A helical surface crowded with carboxylates poses a double problem: a binder must pay for stripping water from the acids while also covering the nonpolar side chains between them. The site here, on a hemerythrin-like domain-containing protein from Rhizobium giardinii, was of this kind, and the binder was a nanobody. Every structure and every effect on binding described here was computed, not measured.

Target sequence: MHERKLTLCSTLEDIADSLPERVERLTCLTVASALLPLLHHAHHLEETIIFPAYDALPDATKAAGTTQRLRIEHVEDECFADELTEILFKIGREGEVANAEMFGFMLRGFFEGTRRHIAFESEHIAPIVRAAFAKAPHEI

Starting nanobody: QVQLQESGGGLVQAGGSLRLSCAASGSISSRDFAGWYRQAPGKQREFVAISYRTREKYAGSVKGRFTISRDNAKNTVYLQMNSLEPEDTAVYYCNVRKGKVDYWGQGTQVTVSA

In silico complex, binder last:
Amino acid sequence: MHERKLTLCSTLEDIADSLPERVERLTCLTVASALLPLLHHAHHLEETIIFPAYDALPDATKAAGTTQRLRIEHVEDECFADELTEILFKIGREGEVANAEMFGFMLRGFFEGTRRHIAFESEHIAPIVRAAFAKAPHEI
Amino acid sequence: QVQLQESGGGLVQAGGSLRLSCAASGSISSRDFAGWYRQAPGKQREFVAISYRTREKYAGSVKGRFTISRDNAKNTVYLQMNSLEPEDTAVYYCNVRKGKVDYWGQGTQVTVSA
């Protein structure tokens, strides 16, 4: 799941680097179609399985409030992605980039933030949950 | 430091309406995330509504009944709550995220009686 999000981040970075004159319309349409469904699926899996497993761990093994912060970031990222999706569809359908500098900053803010979010989960959430599953394999 | 203060909570009968306000002590721009969360006793804080640039997102349980809005000239975020149900009873918190920093209000109680 994280690998798929990182692949989309790389594609978004390529789009940002191609603005305004080298943008590929089909790439924009493809990413616009894939972005929100991927985020919704990933966030749902984390919020229904991973985060509850983390929250069930003893307080000595975790940082308080961590998953609530991550849930807030999920909502923010989905709202951000909704804006990006609309712009990407418009570029893909019409071929014109109305405000390339602003859109470039939006793209970079999104994929850099997504990379940081994934890095945090990979470093601080996944190892602890994975260890807990190994110790208590019947609690999924 | 930005301070947030909610107001407009109270007791209302089912089917009624309330409008919550969240006044910020500093500026809120369209590039900041502004939103509302709520927490019922014994439950985790849950998402209600969020605003970012031209987009708004709502929790499924409130979609069509609640409307988030903001007045950046007044540094104020609003939540219009219509068709209130007893299940909407909670402390409602305003949130503003500026860059990597979250600001939270202290909350306002909303109680919906049957």
């Amino acid at each position: 799941m994280h690998e798929r999000k990182l692949t989309l981040c790389s594609t978004l970075e390529d789009i940002a680097d191609s603005l305004p004159e080298r943008v590929e319309r089909l790439t924009c349409l493809t990413v616009a179609s894939a972005l929100l469904p991927l985020l919704h699926h990933a966030h749902h899996l984390e919020e229904t399985i991973i985060f509850p497993a983390y929250d069930a761990l003893p307080d000595a093994t975790k940082a308080a409030g961590t998953t609530q912060r991550l849930r807030i970031e999920h909502v923010e990222d989905e709202c951000f992605a909704d804006e990006l999706t609309e712009i990407l569809f418009k570029i893909g359908r019409e071929g014109e980039v109305a405000n390339a500098e602003m859109f470039g900053f939006m793209l970079r803010g999104f994929f850099e933030g997504t990379r940081r979010h994934i890095a945090f989960e990979s470093e601080h959430i996944a190892p602890i949950v994975r260890a807990a599953f190994a110790k208590a394999p019947h609690e999924i | 430091q930005v301070q947030l203060q909610e107001s407009g909570g109270g007791l209302v009968q089912a089917g009624g309406s309330l409008r919550l306000s969240c006044a910020a002590s500093g500026s809120i721009s369209s590039r900041d995330f502004a939103g509302w969360y709520r927490q019922a006793p014994g439950k985790q804080r849950e998402f209600v509504a969020i605003s970012y640039r031209t987009r708004e997102k709502y929790a499924g349980s409130v979609k069509g009944r609640f409307t988030i809005s903001r007045d950046n000239a007044k540094n104020t975020v609003y939540l219009q709550m219509n068709s209130l149900e007893p299940e909407d009873t909670a402390v409602y918190y305003c949130n503003v995220r500026k860059g990597k920093v979250d600001y939270w209000g202290q909350g306002t109680q909303v109680t919906v009686s049957a």

In the starting model, the nanobody's CDR2 lay along the target helix running through V75 to E86, while CDR1 and CDR3 met target E76. From the framework, Y37 and W104 rested on target I72, and F47 on target V75. Each mutant carried replacements in the nanobody and was built from, and compared with, the incumbent, the best design up to that point.

The first mutant was F33→W + R53→I + T54→H + K100→Q. F33 had covered target E76 and F80, R53 had lain against target E83 and M106, T54 had hydrogen-bonded to that same E83, and K100 had sat near target R116. The mutant underperformed the starting design by a wide margin in silico. No reliable pose emerged, so the loss could not be traced to any contact.

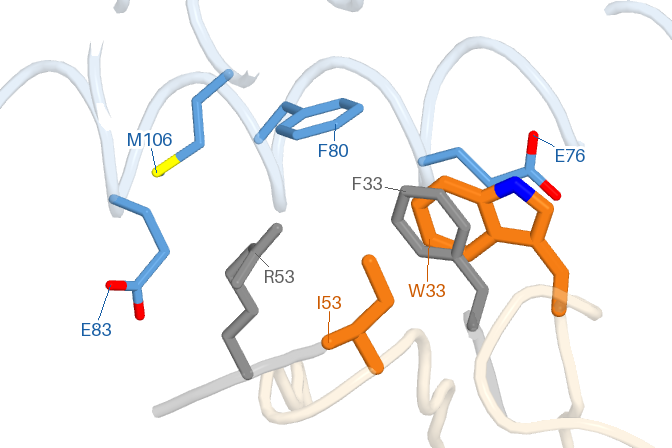
F33→W and R53→I, with old side chains gray, new ones orange, and target E76, F80, E83 and M106 blue. The close-ups each come from a single predicted structure, whose polar contacts are dashed; the description keeps to bonds found in a majority of the models.

F33→L + K57→R + R97→T altered the ring over target E76 and F80 and two salt bridges, from K57 to target E78 and from R97 to target E76. In silico it underperformed badly. The nanobody could not be placed with confidence, and no single replacement could be blamed.

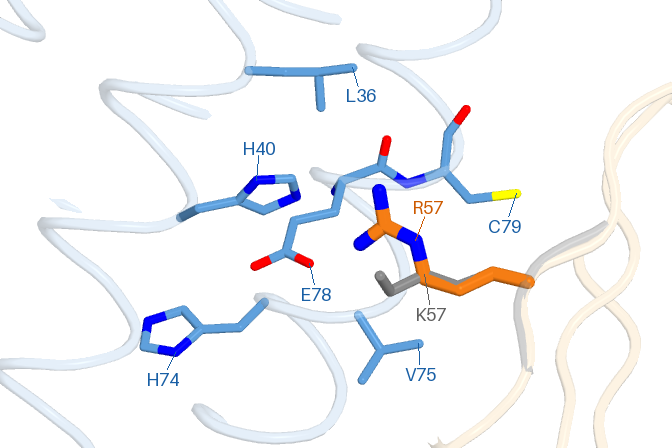
K57→R, laid onto the earlier pose, with target L36, H40, H74, V75, E78 and C79.

R97→K changed only the arginine that bridged to target E76 while lying close to the positive target R69. This mutant outperformed the start in silico and became the incumbent. Lysine kept the salt bridge without the close approach to R69, and the backbone of binder T54 gained a hydrogen bond to target E83. The smaller charged group probably reached the acid with less repulsion.

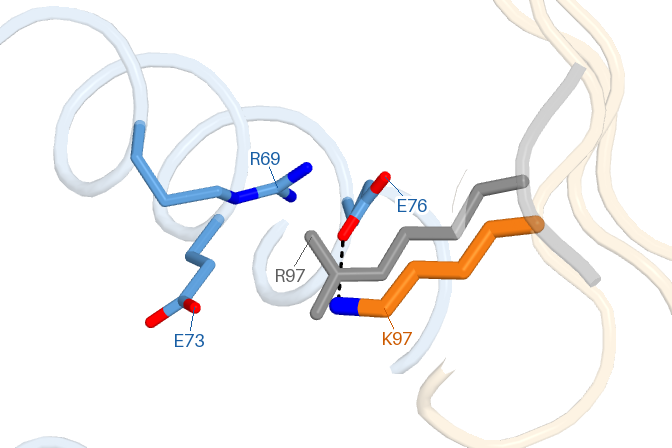
R97→K beside target R69, E73 and E76.

In A34→V + Y52→F + D102→N, the alanine had no stable target contact, the tyrosine lay against target F80 and E83, and the aspartate sat near target E76. The combination outperformed the incumbent in silico, and all three replacements were carried forward. V34 stayed out of contact, F52 kept the tyrosine's partners, and N102 only grazed E76. Removing an acid beside an acid may have helped, as may shedding a hydroxyl, but neither was tested alone.

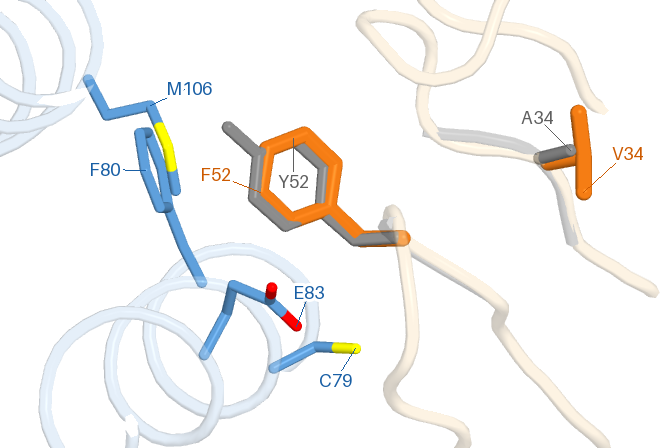
Y52→F and A34→V, with target C79, F80, E83 and M106.

E56→I replaced a glutamate that just brushed target C79. The result was a tie in silico, and the incumbent stayed. Isoleucine found no lasting partner, and a backbone hydrogen bond from binder R45 to target Q68 disappeared, suggesting that neither the glutamate nor that bond mattered much.

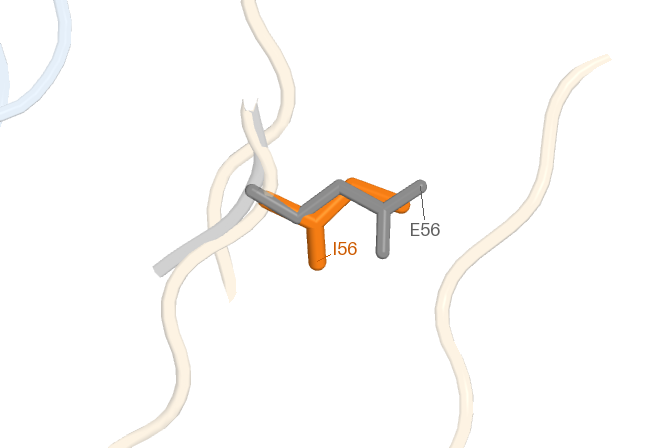
E56→I, with no target residue near enough to be drawn.

K100→R exchanged a lysine that by now leaned on target R116 despite their like charges. It performed about level with the incumbent in silico and was not kept. Arginine made the same contact and presumably met the same repulsion.

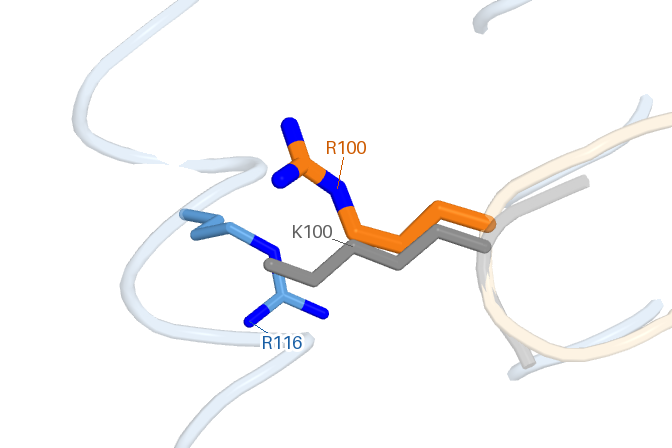
K100→R beside target R116.

R31→V + F33→K + K100→Y involved an arginine with no steady partner, the ring on target E76 and F80, and the lysine against target R116. The mutant heavily underperformed in silico. V31 made no steady contact, Y100 scarcely reached R116, and K33 bridged to E76 but left F80. Binder T54 also lost its backbone bond to target E83. The new ion pair may have been a poor trade for aromatic packing, though the replacements were not separated.

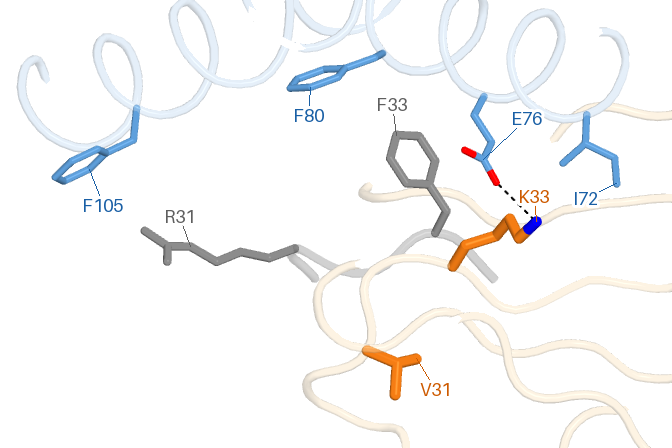
F33→K and R31→V, with target I72, E76, F80 and F105.

R53→A cut back a side chain that stretched across target E83, M102 and M106. Little changed in silico, so the incumbent remained. Alanine touched only E83, which implied that the arginine's charge and its reach to the methionines brought little net benefit.

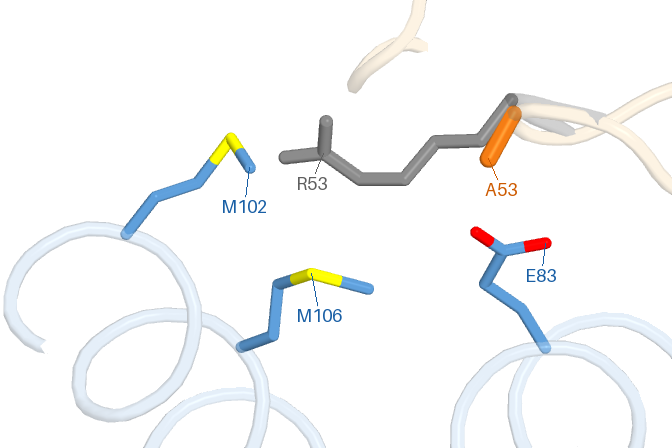
R53→A near target E83, M102 and M106.

V34→A + K97→Y + K100→G reverted a noncontacting valine and removed the lysines that bridged to target E76 and lay against target R116. It underperformed severely in silico, yielding no trustworthy pose. Leaving E76 without its countercharge was a plausible cause, but glycine could also have loosened CDR3.

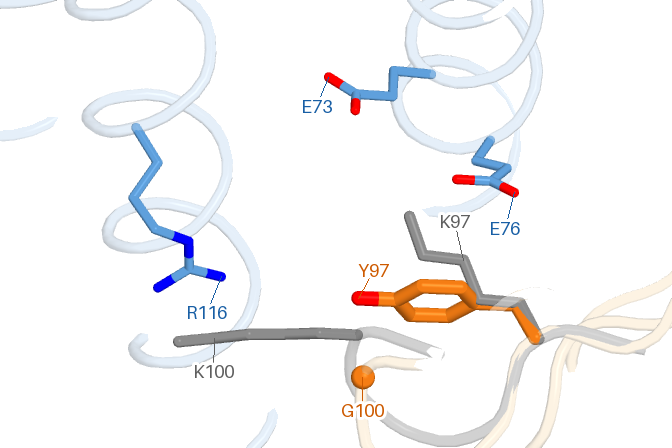
K97→Y and K100→G, laid onto the earlier pose, with target E73, E76 and R116.

Next came F52→W + R55→K + E56→W + K100→Q. F52 had rested on target F80 and E83, R55 had bridged to target D82 and E86, E56 had grazed target C79, and K100 had met target R116. In silico this mutant greatly underperformed the incumbent. K55 kept both bridges, W56 had no stable partner, and Q100 hardly reached R116. W52 extended to target C79 while binder I50 lost it, and T54 lost its backbone bond, hinting that the larger ring crowded CDR2.

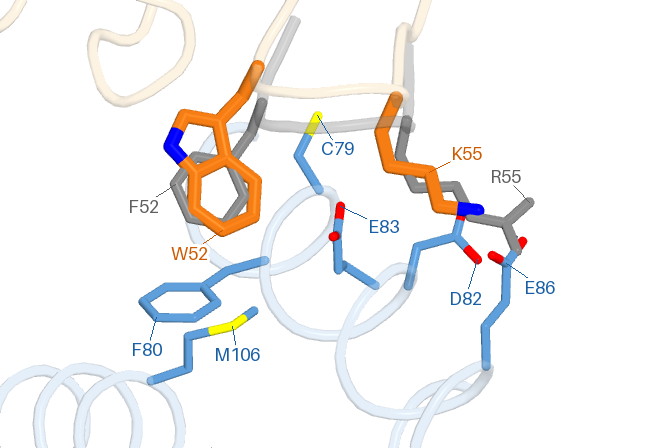
R55→K and F52→W, with target C79, F80, D82, E83, E86 and M106.

K100→W put a large neutral ring in place of the lysine against target R116. It underperformed in silico. Tryptophan removed the like-charge pairing and touched target G113 as well as R116, while binder R53 slipped off target M102. These contacts did not explain the decline, since R53→A had given up M102 at little cost.

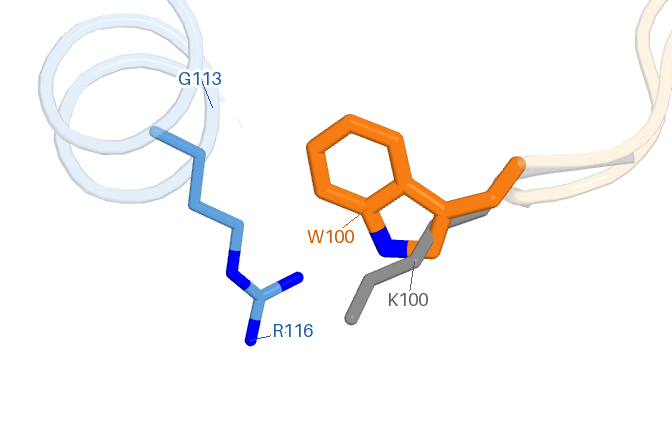
K100→W beside target G113 and R116.

I50→L + F52→I + R53→G reworked CDR2, where I50 had sat on target V75, E76 and C79, F52 on target F80 and E83, and R53 on target E83, M102 and M106. The mutant underperformed by a large margin in silico, and its placement was uncertain. Side-chain shape may have mattered beyond hydrophobicity, or glycine may have made the loop too flexible.

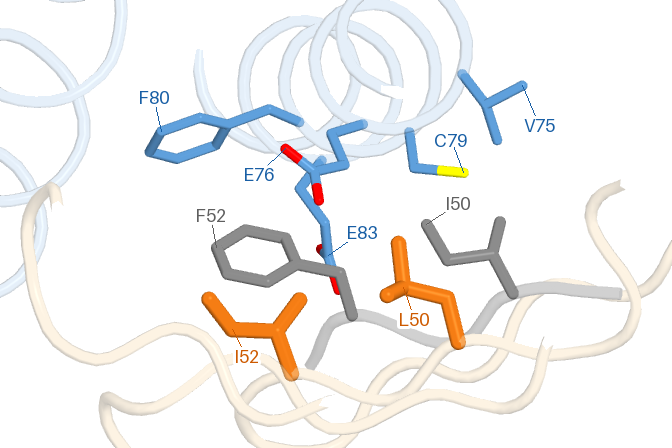
I50→L and F52→I, with target V75, E76, C79, F80 and E83.

F52→K substituted a cation for the ring on target F80 and E83. This one replacement was enough to make the design underperform sharply in silico. Lysine still touched F80 and formed a salt bridge to E83, but binder T54 lost its backbone bond to that acid, and binder R53 left both target methionines. The phenyl ring probably seated the loop in a way that a flexible charged chain could not.

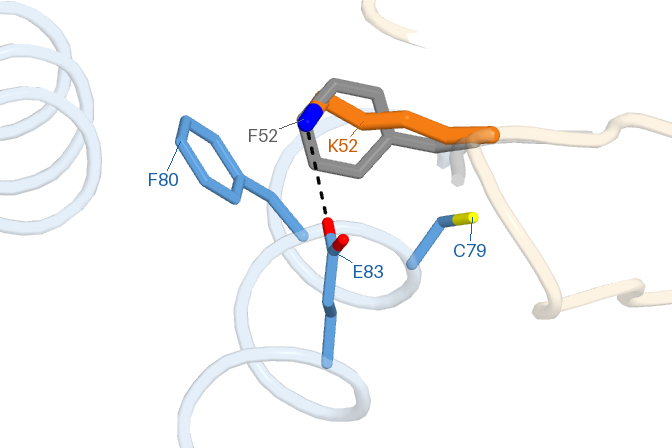
F52→K beside target C79, F80 and E83.

In S51→W + R53→V + T54→R + K57→R, the serine had skimmed target C79, the arginine had spanned target E83 and the methionines, the threonine had held E83 through side chain and backbone, and the lysine had paired with target E78. In silico the mutant fell far short of the incumbent. W51 had no steady contact and V53 kept only E83. R54 bridged to target E83 and E86, while R57 bridged to target D82 and bonded to the backbone of E78. The added salt bridges apparently failed to offset other losses, perhaps including the threonine's hydrogen bonds.

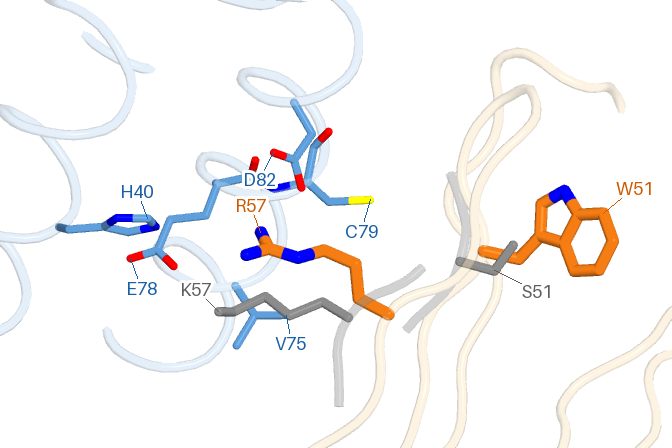
K57→R and S51→W, with target H40, V75, E78, C79 and D82.

F33→L + F52→V + T54→I + E56→D changed both rings touching target F80, the threonine bonded to target E83, and the glutamate near target C79. It underperformed drastically in silico. With no dependable pose, the loss of the rings and the hydroxyl remained only a likely explanation.

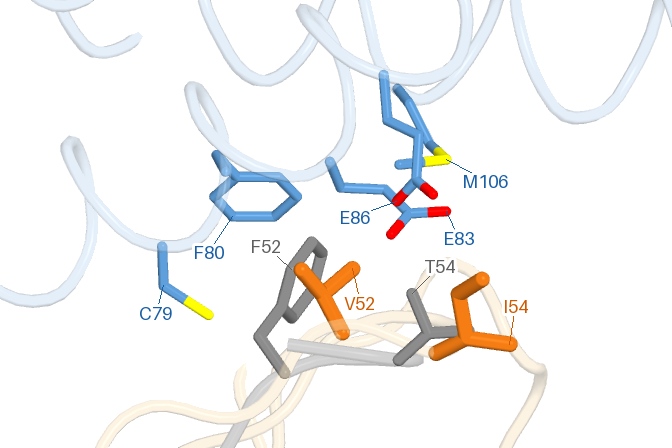
F52→V and T54→I, with target C79, F80, E83, E86 and M106.

R31→E + T54→L + R55→E replaced a noncontacting arginine, the hydrogen-bond partner of target E83, and the cation bridging target D82 and E86. The mutant strongly underperformed in silico. E31 had no stable contact, L54 barely met E83, and E55 pressed its negative charge against target D82 and E83. Repulsion and lost polar bonds probably both contributed.

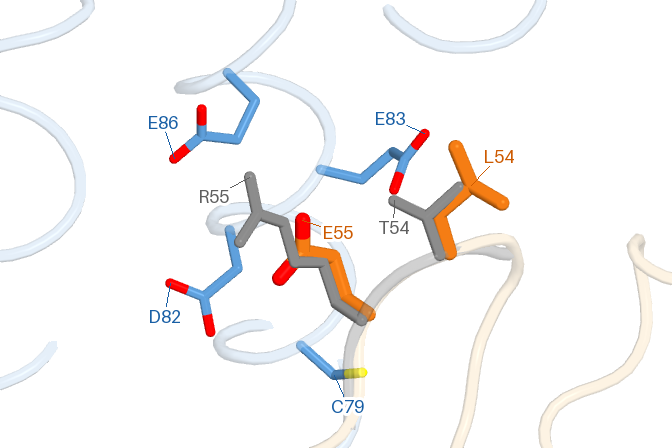
R55→E and T54→L, with target C79, D82, E83 and E86.

F52→W, on its own, enlarged the ring on target F80 and E83. In silico it underperformed by a long way. Tryptophan kept those partners and added target C79, and binder R55 gained a bridge to E83. However, binder I50 again lost C79, and the contacts from binder R45 to target Q68 and binder R53 to target M102 vanished. The indole seemed too bulky to fit without displacing its neighbours, which could also account for the earlier mutant containing it.

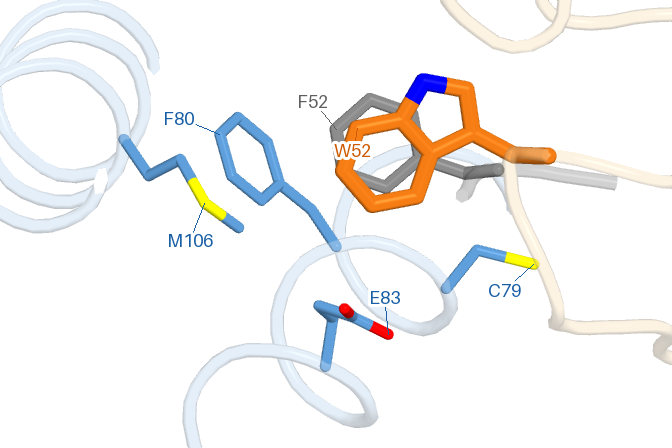
F52→W beside target C79, F80, E83 and M106.

In D32→N + R53→L + R55→K + E56→I, D32 had lacked a steady partner, R53 had covered target E83, M102 and M106, R55 had bridged to target D82 and E86, and E56 had brushed target C79. The mutant outperformed the incumbent in silico, and all four replacements were kept. L53 lay on E83 and M106, K55 preserved both bridges, and N32 and I56 made no lasting contact. Removing two acids may have suited this acidic surface, but E56→I alone had made little difference, and the contacts did not reveal the source of the gain.

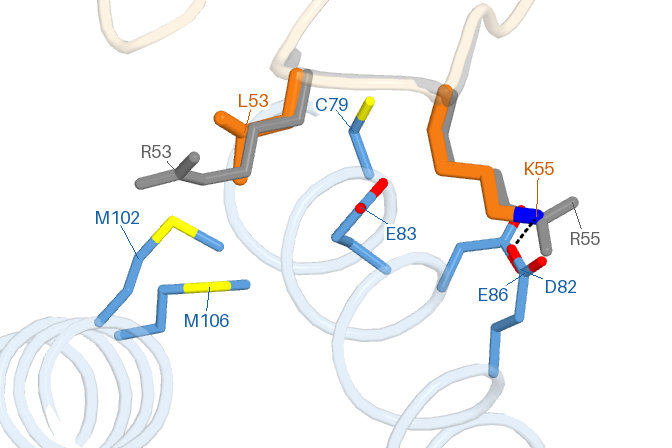
R55→K and R53→L, with target C79, D82, E83, E86, M102 and M106.

That mutant was the best design overall, carrying D32→N + A34→V + Y52→F + R53→L + R55→K + E56→I + R97→K + D102→N. It far outperformed the starting nanobody in silico, and its interface was predicted with confidence.

Final nanobody: QVQLQESGGGLVQAGGSLRLSCAASGSISSRNFVGWYRQAPGKQREFVAISFLTKIKYAGSVKGRFTISRDNAKNTVYLQMNSLEPEDTAVYYCNVKKGKVNYWGQGTQVTVSA

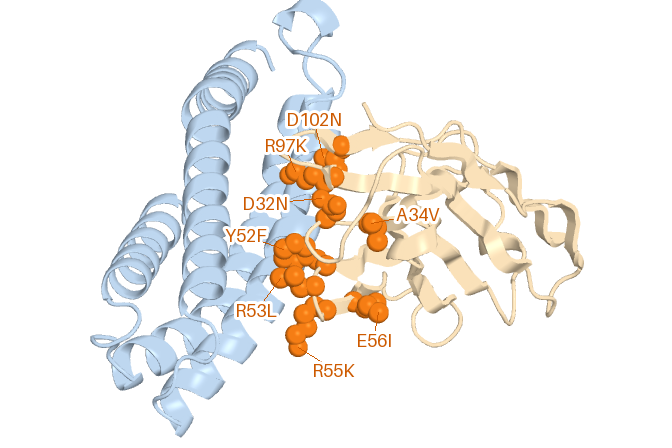
The final complex, with the target pale blue, the binder pale orange, and side chains that differ from the start as orange spheres.

The predictions favored a closely fitted nonpolar centre with cations placed against particular acids. Binder F33 and F52 covered target F80, I50 sat on target V75 and C79, and the untested framework residues Y37, F47 and W104 covered target I72 and V75. Position 52 gave the clearest evidence, with phenylalanine much preferred to tryptophan or lysine. The case for keeping F33, I50 and T54, the hydrogen-bond partner of target E83, rested on combined replacements only.

Around that centre, the predictions favored lysine over arginine at binder position 97 for target E76, accepted either at 55 for target D82 and E86, and retained lysine at 57 for target E78. Position 53 tolerated alanine or leucine, 56 tolerated isoleucine, and 100 did better with lysine or arginine than with tryptophan. They argued against acids facing the target's carboxylates, against extra bulk at 52, and against trading aromatic packing or the threonine's hydrogen bonds for another salt bridge.